Substitutions in a minibinder against an alphaproteobacterial response regulator

A tyrosine set among the acidic side chains of a helix marks the site studied here, on a response regulator from Alphaproteobacteria. The binder is a helical miniprotein of 94 residues. All structures and effects on binding reported here come from computation, not experiment.

Target sequence: MAAHILLVEDDQFKQEPIESAIREVHADPVVHLARSVQQAVKLLRSRPYDCIVLDIALPSHESRAGGAQPISQPSGGIEVLLELAYDARNDPVIIVTQYPEIEYNSRFHSLAKARQALRAAIPVNIVDVVQFNAQDDAWRGQLRKALACGR

Starting binder sequence: PLLEALEEAARLLAELGKKNPKQGGFHHYIREAVEEVAADKSDAEKTKLQLAARGIVREAFPAALDPDVTEPPSPETIERFKAIIRKIVRAELA

Modelled complex:
């Protein structure tokens, strides 16, 4: 009944507007938040999702009080795609990034070409690639359209 | 020779895991190790190598990829882990 959405995003500033867009498309969704690769893998293993909204730039672990903070990797979210591929999952994935390119294995792909390039390299159901921009709402319309297709 | 190399790598991973049972979150280091050995391969080939190594790690050193194991790996353990992954990748490519 309720849509289960996995949101993988470590930046609270981006998390709020993305979650707002999810709630515009889905009535009363269950939004599962992961702020790291490890958290995302845990949530992926617990259940299938109607949609996964994935920021590619992620740390491997959560930050710890009193310890060194893990560094966000520009393509850390690729590990989430690899986990889906290993388990032969077909959950729809929407990639959201603030950067104009996505890197995989030291090769850079413009966002216009990233969906096709990543699907050719990693067998995962990537529905769309959306560029987040706090200064305009174009990304929000694109994200809402992609979320509606995953319904 | 491939099977023997993979069995040795699995043994080394199991020993590393036994000595470091609380350390996890090694996902990124598998991909780093594949890139170090197989930089000239296509992205699809690298994906196959990454998934093959991931499978061996899940079996031999389950804490490394266990989402319930939250302590990040030490620099020394990372280097030993990556060395073992490089052995796997070299064996797959040979």
């Amino acid at each position: 009944m309720a849509a289960h959405i996995l949101l993988v995003e470590d930046d609270q500033f981006k998390q709020e507007p993305i979650e707002s867009a999810i709630r515009e498309v889905h009535a009363d969704p269950v939004v599962h938040l992961a702020r790291s690769v490890q958290q995302a893998v845990k949530l992926l293993r617990s259940r299938p999702y109607d949609c996964i909204v994935l920021d590619i730039a992620l740390p491997s672990h959560e930050s710890r009080a009193g310890g060194a903070q893990p560094i966000s990797q520009p393509s850390g979210g690729i590990e989430v795609l690899l986990e889906l591929a290993y388990d032969a999952r077909n959950d729809p994935v929407i990639i959201v990034t603030q950067y104009p390119e996505i890197e995989y294995n030291s090769r850079f792909h413009s966002l216009a070409k990233a969906r096709q390039a990543l699907r050719a390299a990693i067998p995962v159901n990537i529905v769309d690639v959306v560029q987040f921009n706090a200064q305009d709402d174009a990304w929000r319309g694109q994200l809402r359209k992609a979320l509606a297709c995953g319904r | 020779p491939l099977l023997e190399a993979l069995e040795e790598a699995a043994r080394l991973l199991a020993e590393l895991g036994k000595k470091n049972p609380k350390q996890g979150g090694f996902h990124h280091y598998i991909r780093e190790a594949v890139e170090e050995v197989a930089a000239d391969k296509s992205d699809a080939e690298k994906t196959k190598l990454q998934l093959a190594a991931r499978g061996i790690v899940r079996e031999a050193f389950p804490a490394a990829l266990d989402p319930d194991v939250t302590e990040p790996p030490s620099p020394e353990t990372i280097e030993r882990f990556k060395a073992i992954i490089r052995k796997i990748v070299r064996a797959e490519l040979a």

Each variant is compared with the working design, the best binder up to that point. All substitutions are in the binder.

The first variant changes Asp43 to Glu and Glu71 to Lys. Asp43, in helix 3, lies against target Tyr104, hydrogen-bonds to Asn105 and forms a salt bridge with Arg107, while Glu71, in a loop, grazes target Arg64. The pair is predicted to weaken binding and is dropped. Glu43 keeps both polar links but trades Tyr104 for Ala121, and Lys71 makes no lasting contact. The longer acid may fit less well, although the charge reversal could also contribute.

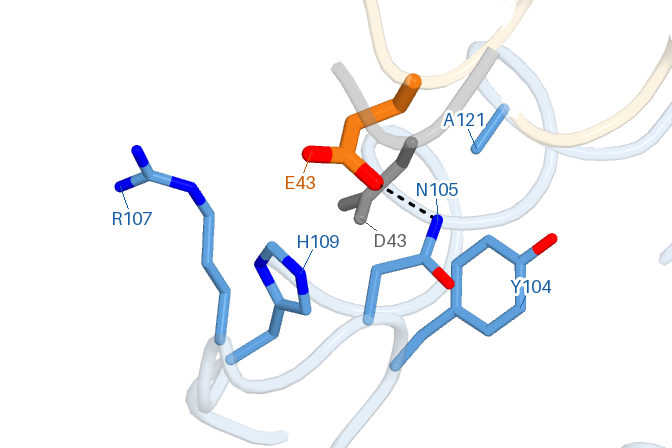
Asp43 to Glu near target Tyr104, Asn105, Arg107 and Ala121, with the old side chain gray, the new one orange and target residues blue. Only one of the repeated predictions is pictured each time, with dashes for its possible hydrogen bonds; some don't hold up in repeat predictions, and the text doesn't count them.

The next variant combines Leu51 to Tyr, Thr70 to His and Pro73 to Tyr. Leu51, in helix 3, rests on target Leu82, Ala85 and Tyr86. Of the two loop residues, Thr70 only brushes the target and Pro73 has no stable contact. The calculation strongly disfavors the set and finds no reliable binding mode. Crowding at position 51 is plausible, but the loop changes cannot be excluded.

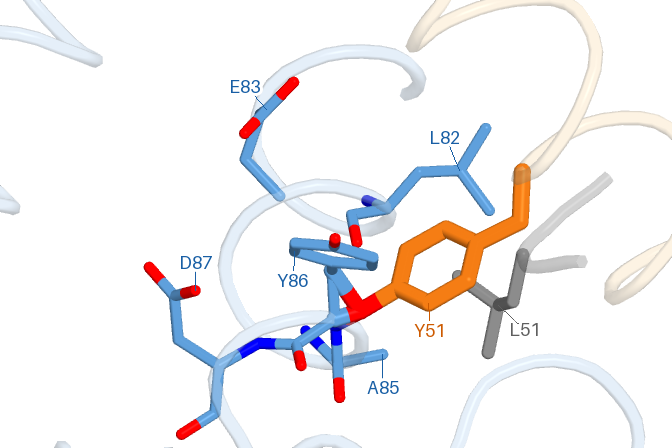
Leu51 to Tyr beside target Leu82, Ala85 and Tyr86.

Gly25 to Asn is paired with Glu35 to Arg. Gly25, in a loop, skims target Gln38 and Ser60, and Glu35, in helix 2, skims target Asn105 and Ser106. The modelled interaction gets stronger, and this becomes the working design. Asn25 hydrogen-bonds to Ser60 and Arg35 lies against Asn105. Both turn marginal positions into real contacts, so either may account for the gain.

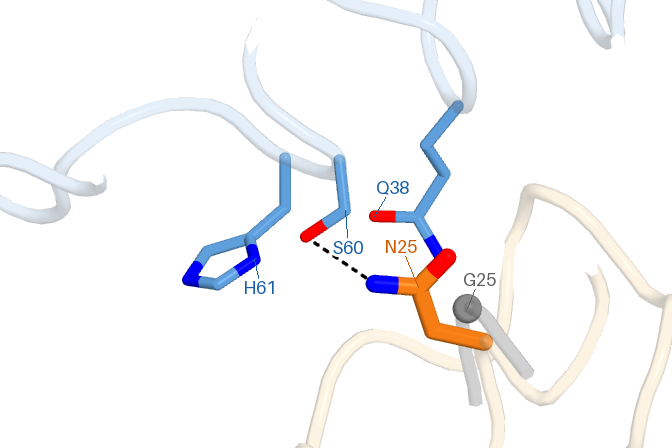
Gly25 to Asn near target Gln38, Ser60 and His61.

Arg54 to Glu and Arg58 to Gln alter helix 3. Arg54 forms salt bridges with target Glu79 and Glu83, and Arg58 with Glu83 and Asp87, though it also sits near the like-charged Arg45. Both touch Tyr86. Binding is predicted to weaken sharply, and the binder can no longer be placed with confidence. Removing both positive charges and facing an acidic surface with another acid is the likely cause.

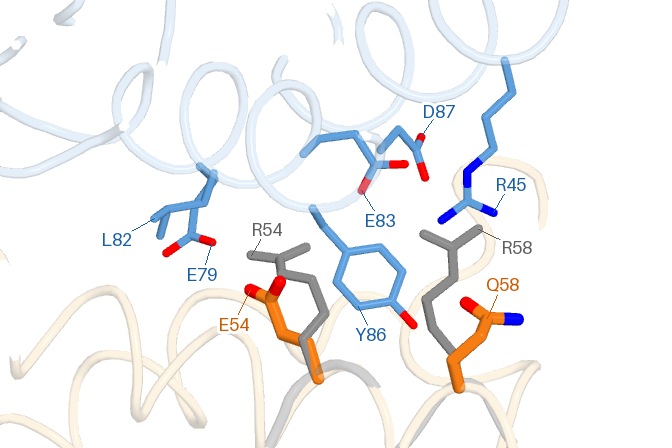
Arg54 to Glu and Arg58 to Gln, laid onto the earlier pose, with target Glu79, Glu83, Tyr86 and Asp87.

Another variant carries Lys46 to Arg, Leu51 to Phe and Pro67 to Glu. Lys46, in helix 3, touches target Asn105 near Arg107, Leu51 covers the target's Leu82, Ala85 and Tyr86, and the loop residue Pro67 meets target Val41 and Lys42. Together they are expected to hurt badly, and no dependable complex emerges. A ring at position 51 is again suspect, but so is the loss of a proline that may shape its loop.

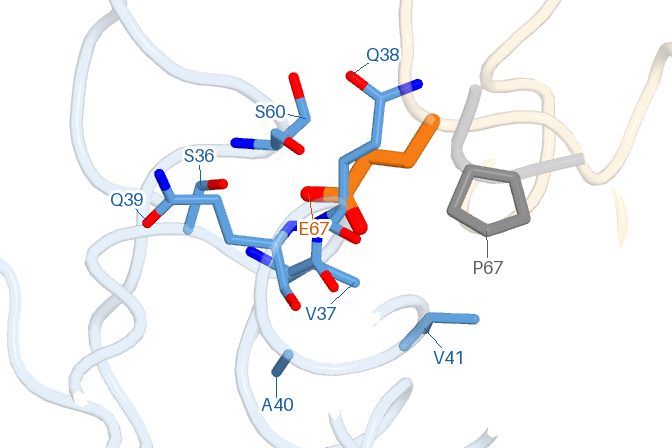
Pro67 to Glu, laid onto the earlier pose, near target Val37, Gln38 and Val41.

Ala44 to Ser changes a helix 3 residue that grazes target Ala120 and Ala121. Predicted binding is essentially unchanged, and alanine stays. Serine remains just as peripheral, its hydroxyl finding no target partner.

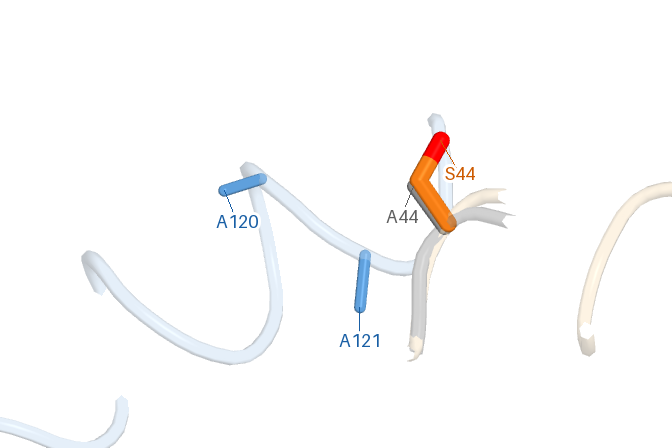
Ala44 to Ser beside target Ala120 and Ala121.

Arg54 to Gln comes with Asp66 to Arg. Arg54 pairs with target Glu79 and Glu83 and leans on Leu82 and Tyr86, whereas Asp66, in a loop, hardly reaches target Gln38. The modelled interaction gets much weaker. Gln54 makes only glancing contact and Arg66 stays marginal. Binder Arg31 also loses its hydrogen bond to target Ser75, and binder Asp68 its salt bridge to target Lys42. Glutamine probably replaces neither the charge pairing nor the packing of arginine, though its effect is not isolated.

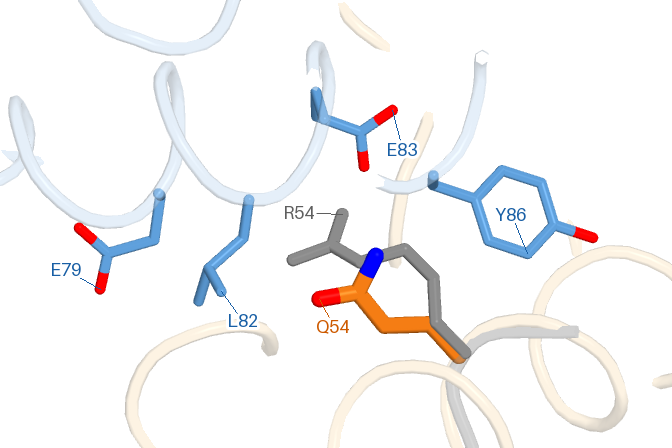
Arg54 to Gln with target Glu79, Leu82, Glu83 and Tyr86.

Asp43 to Ser replaces the acid that engages target Tyr104, Asn105 and Arg107. This substitution is disfavored by the calculation. Serine still touches Tyr104 but loses the hydrogen bond to Asn105 and the salt bridge to Arg107. As it is the only change, the result supports a role for aspartate's charge and reach.

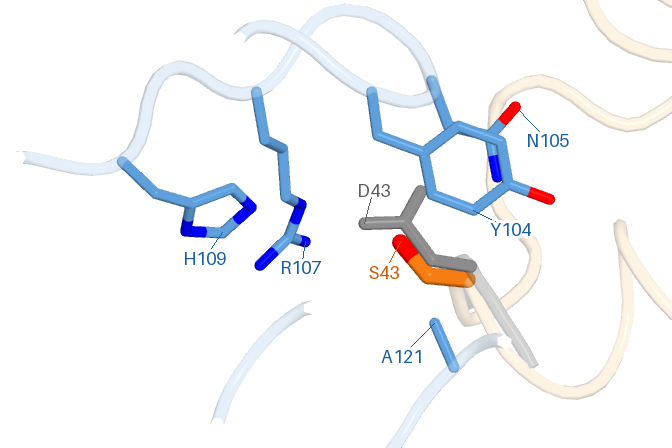
Asp43 to Ser near target Tyr104, Asn105 and Arg107.

His27 to Arg changes a helix 2 residue that rests against target Glu79. It is predicted to strengthen binding and joins the working design. Arg27 keeps that contact, reaches target Val41 and hydrogen-bonds to Gln38. The longer side chain apparently gains enough to outweigh its proximity to the positive charge of target Arg45.

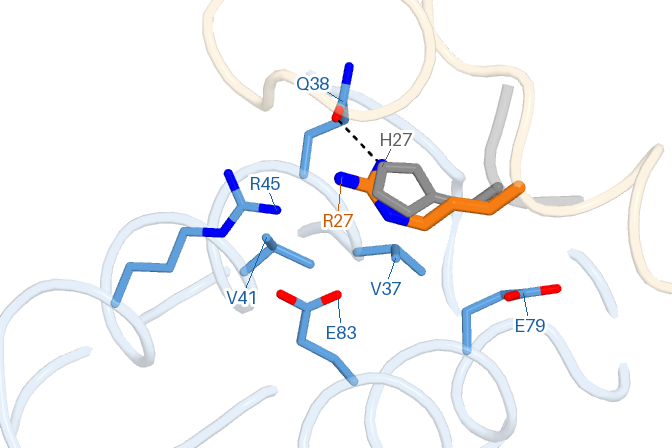
His27 to Arg among target Gln38, Val41, Arg45 and Glu79.

Leu51 to Lys, Gly55 to Ala and Leu65 to Glu are made together. Leu51 contacts target Ala85 and Tyr86, Gly55 in the same helix skims Tyr86, and the loop residue Leu65 bonds through its backbone to target Arg45. The calculation heavily disfavors this combination. Lys51 retains only Tyr86, Ala55 has no lasting contact, and Glu65 preserves the backbone bond. Binder Gln50 loses its hydrogen bond to target Tyr104, and binder Arg54 its salt bridge to Glu79. A charge on the nonpolar patch may unsettle the helix, as might the added methyl at position 55.

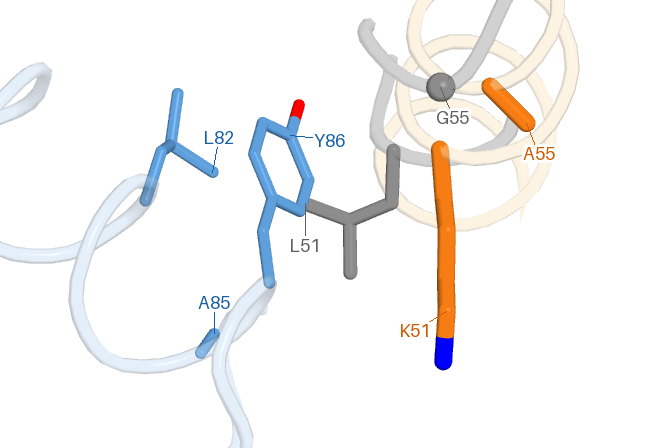
Leu51 to Lys and Gly55 to Ala beside target Leu82, Ala85 and Tyr86.

The following variant has Asn25 to Tyr, Arg31 to Asp and Leu51 to Asp. Asn25 hydrogen-bonds to target Ser60 and His61. Arg31, in helix 2, bonds to the target's Ser75 backbone, pairs with Glu79 and lies along Ile78 and Leu82, while Leu51 meets target Ala85 and Tyr86. A large loss of binding is predicted, with no trustworthy arrangement of the chains. Asp31 would probably repel Glu79 and Asp51 would put charge on a nonpolar surface, but individual effects cannot be separated.

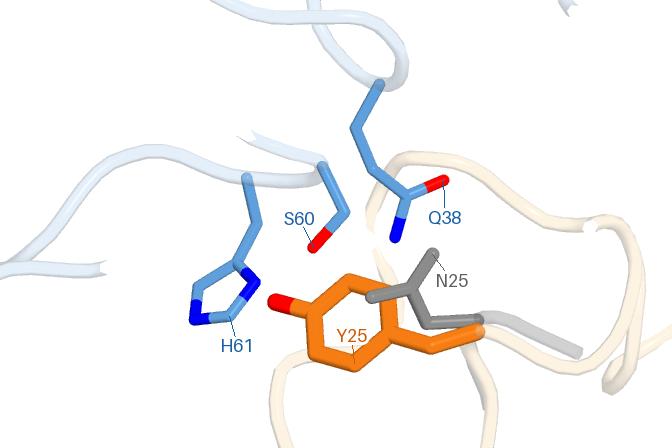
Asn25 to Tyr, laid onto the earlier pose, near target Gln38, Ser60 and His61.

Leu2 to Asn, His28 to Phe and Lys46 to Leu form the next set. Leu2 has no regular contact with the target, His28 in helix 2 brushes target Glu79, and Lys46 touches target Asn105. The set is expected to help, and all three are carried forward. Phe28 spreads across target Ser60, Gln73, Gly76 and Glu79, Leu46 keeps the Asn105 contact, and Asn2 remains uninvolved. Binder Lys41 gains a backbone hydrogen bond to target Arg107, and binder Thr47 and Leu51 add contact with Ile122 and Leu82, respectively. Better packing and removal of a positive charge near Arg107 are both possible explanations.

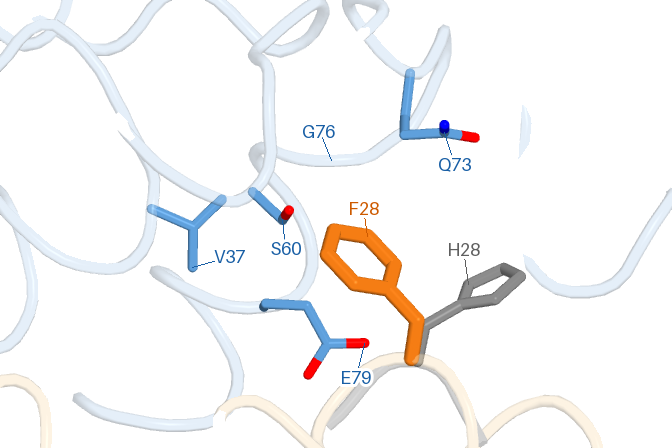
His28 to Phe with target Ser60, Gln73, Gly76 and Glu79.

Leu46 to Lys is combined with Leu51 to Tyr. Leu46 adjoins target Asn105, and Leu51 sits on target Leu82, Ala85 and Tyr86. The modelled interaction becomes far weaker. Lys46 still touches Asn105, but Tyr51 loses Leu82, and binder Asn25 loses its hydrogen bonds to Ser60 and His61. Since earlier working designs tolerated Lys46, the bulky tyrosine is the likelier cause, perhaps by shifting the binder.

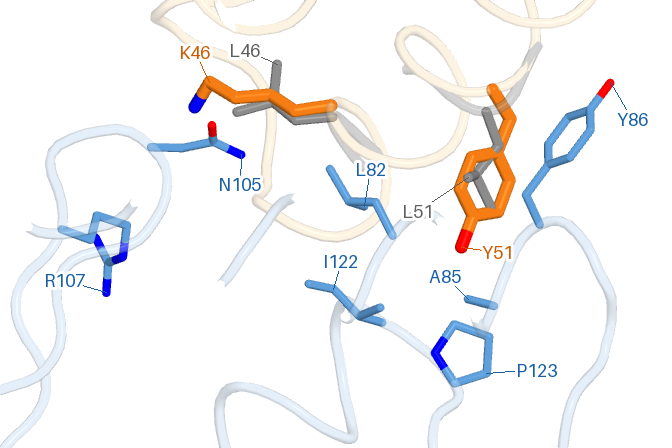
Leu51 to Tyr and Leu46 to Lys with target Leu82, Ala85, Tyr86 and Asn105.

Lys41 to Asp accompanies Arg54 to Tyr. Lys41, in a loop, bonds through its backbone to target Arg107, and Arg54 engages target Glu79, Leu82 and Glu83. The calculation finds little difference, so neither is adopted. Asp41 keeps the backbone bond. Tyr54 hydrogen-bonds to target Arg45 and Glu83 and lies against Tyr86, while binder Arg27 gains a salt bridge to Glu83. These contacts may offset the lost ones, suggesting that a large hydrogen-bonding side chain can substitute for charge at position 54.

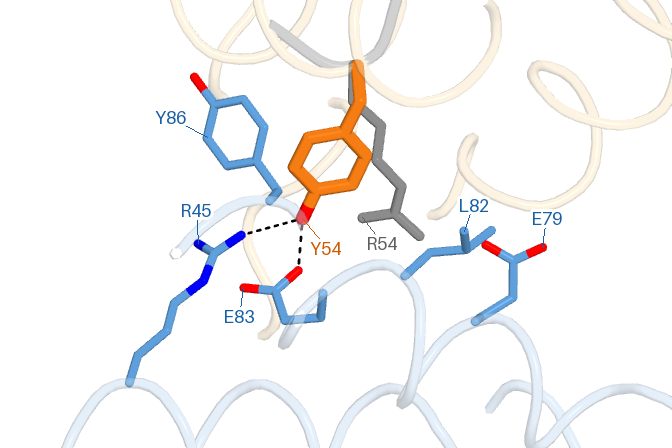
Arg54 to Tyr among target Arg45, Glu79, Glu83 and Tyr86.

Arg31 to Tyr and Asp43 to His replace the salt-bridge partners of target Glu79 and Arg107, respectively. The pair is expected to hurt. Tyr31 touches target Ser75, Tyr104 and Asn105, bonding to the Asn105 backbone, and His43 hydrogen-bonds to Arg107 and His109. Both original salt bridges disappear, and binder Phe28 loses Ser60 and Gly76. The new contacts apparently do not compensate.

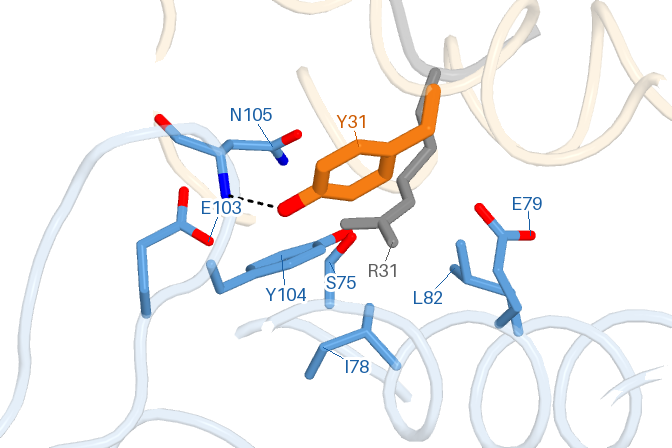
Arg31 to Tyr with target Ser75, Glu79, Tyr104 and Asn105.

Phe28 to Tyr is tested with Asp40 to Gln. Phe28 covers target Ser60, Gln73, Gly76 and Glu79, and Asp40, in a loop, just reaches target Arg107. The modelled interaction is about as strong as before, and the working design stands. Tyr28 retains only Gln73, while Gln40 stays marginal. The contacts do not explain this tolerance, which cautions against crediting Phe28 alone for the earlier gain.

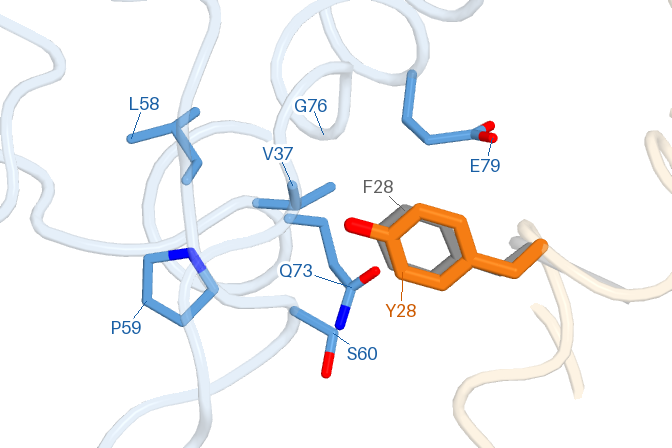
Phe28 to Tyr near target Ser60, Gln73, Gly76 and Glu79.

Gly55 to Ser adds a side chain where helix 3 skims target Tyr86. No appreciable change in binding is predicted, and glycine is kept. Ser55 and binder Arg54 both now touch Tyr86, so there seems to be room for a small side chain but little reward.

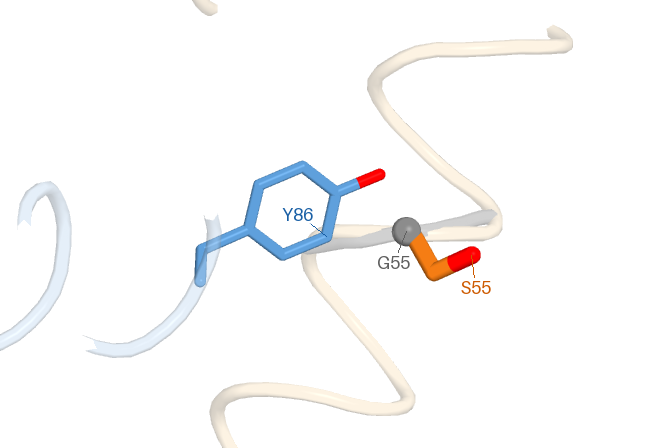
Gly55 to Ser beside target Tyr86.

Thr47 to Phe replaces a helix 3 residue that hydrogen-bonds to target Tyr104 and the Ala121 backbone and touches Ile122. The calculation favors neither version, and threonine remains. Phe47 nestles among target Ile78, Tyr104, Leu118, Ala121 and Ile122, but the threonine's hydrogen bonds vanish, as does the one from binder Gln50 to Tyr104. Added nonpolar packing seems to balance the polar losses.

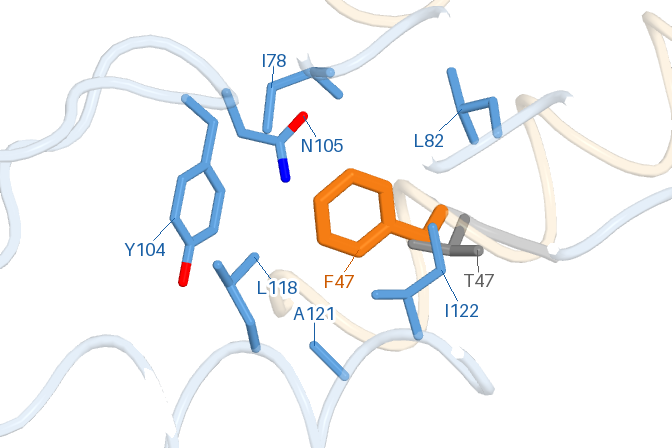
Thr47 to Phe among target Ile78, Tyr104, Leu118, Ala121 and Ile122.

The best design overall carries Leu2 to Asn, Gly25 to Asn, His27 to Arg, His28 to Phe, Glu35 to Arg and Lys46 to Leu. Its interface is modelled confidently, and it is predicted to bind far more strongly than the starting design.

Final binder sequence: PNLEALEEAARLLAELGKKNPKQGNFRFYIREAVREVAADKSDAELTKLQLAARGIVREAFPAALDPDVTEPPSPETIERFKAIIRKIVRAELA

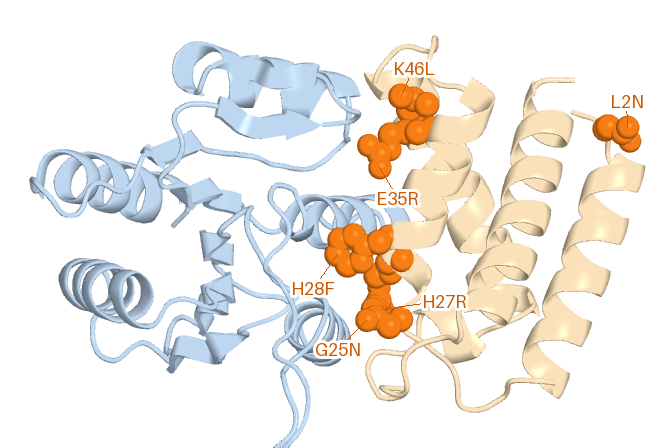
The final complex, with the target pale blue, the binder pale orange and side chains that differ from the start as orange spheres.

For this target, the predictions favor a binder that meets the acidic Glu79, Glu83 and Asp87 with arginines at positions 31, 54 and 58, although tyrosine at 54 appears tolerable. Beside them, the target's Leu82, Ala85 and Tyr86 appear to suit leucine at position 51. Every variant with an aromatic or charged residue there is strongly disfavored, though each also carries other changes. Around target Tyr104, Asn105 and Arg107, the preferred arrangement is aspartate at 43, supported by Gln50 and by either threonine's hydrogen bonds or phenylalanine's packing at 47.

The predicted gains come from extending this core. Arginine at 27, reaching target Gln38 and Val41, is the one improvement isolated. Asparagine at 25, an aromatic ring at 28, arginine at 35 and leucine at 46 are favored as parts of combinations. The calculations argue against acids facing the acidic helix, bulk or charge at 51, and replacing Asp43, while serine at 44 or 55 offers no evident benefit.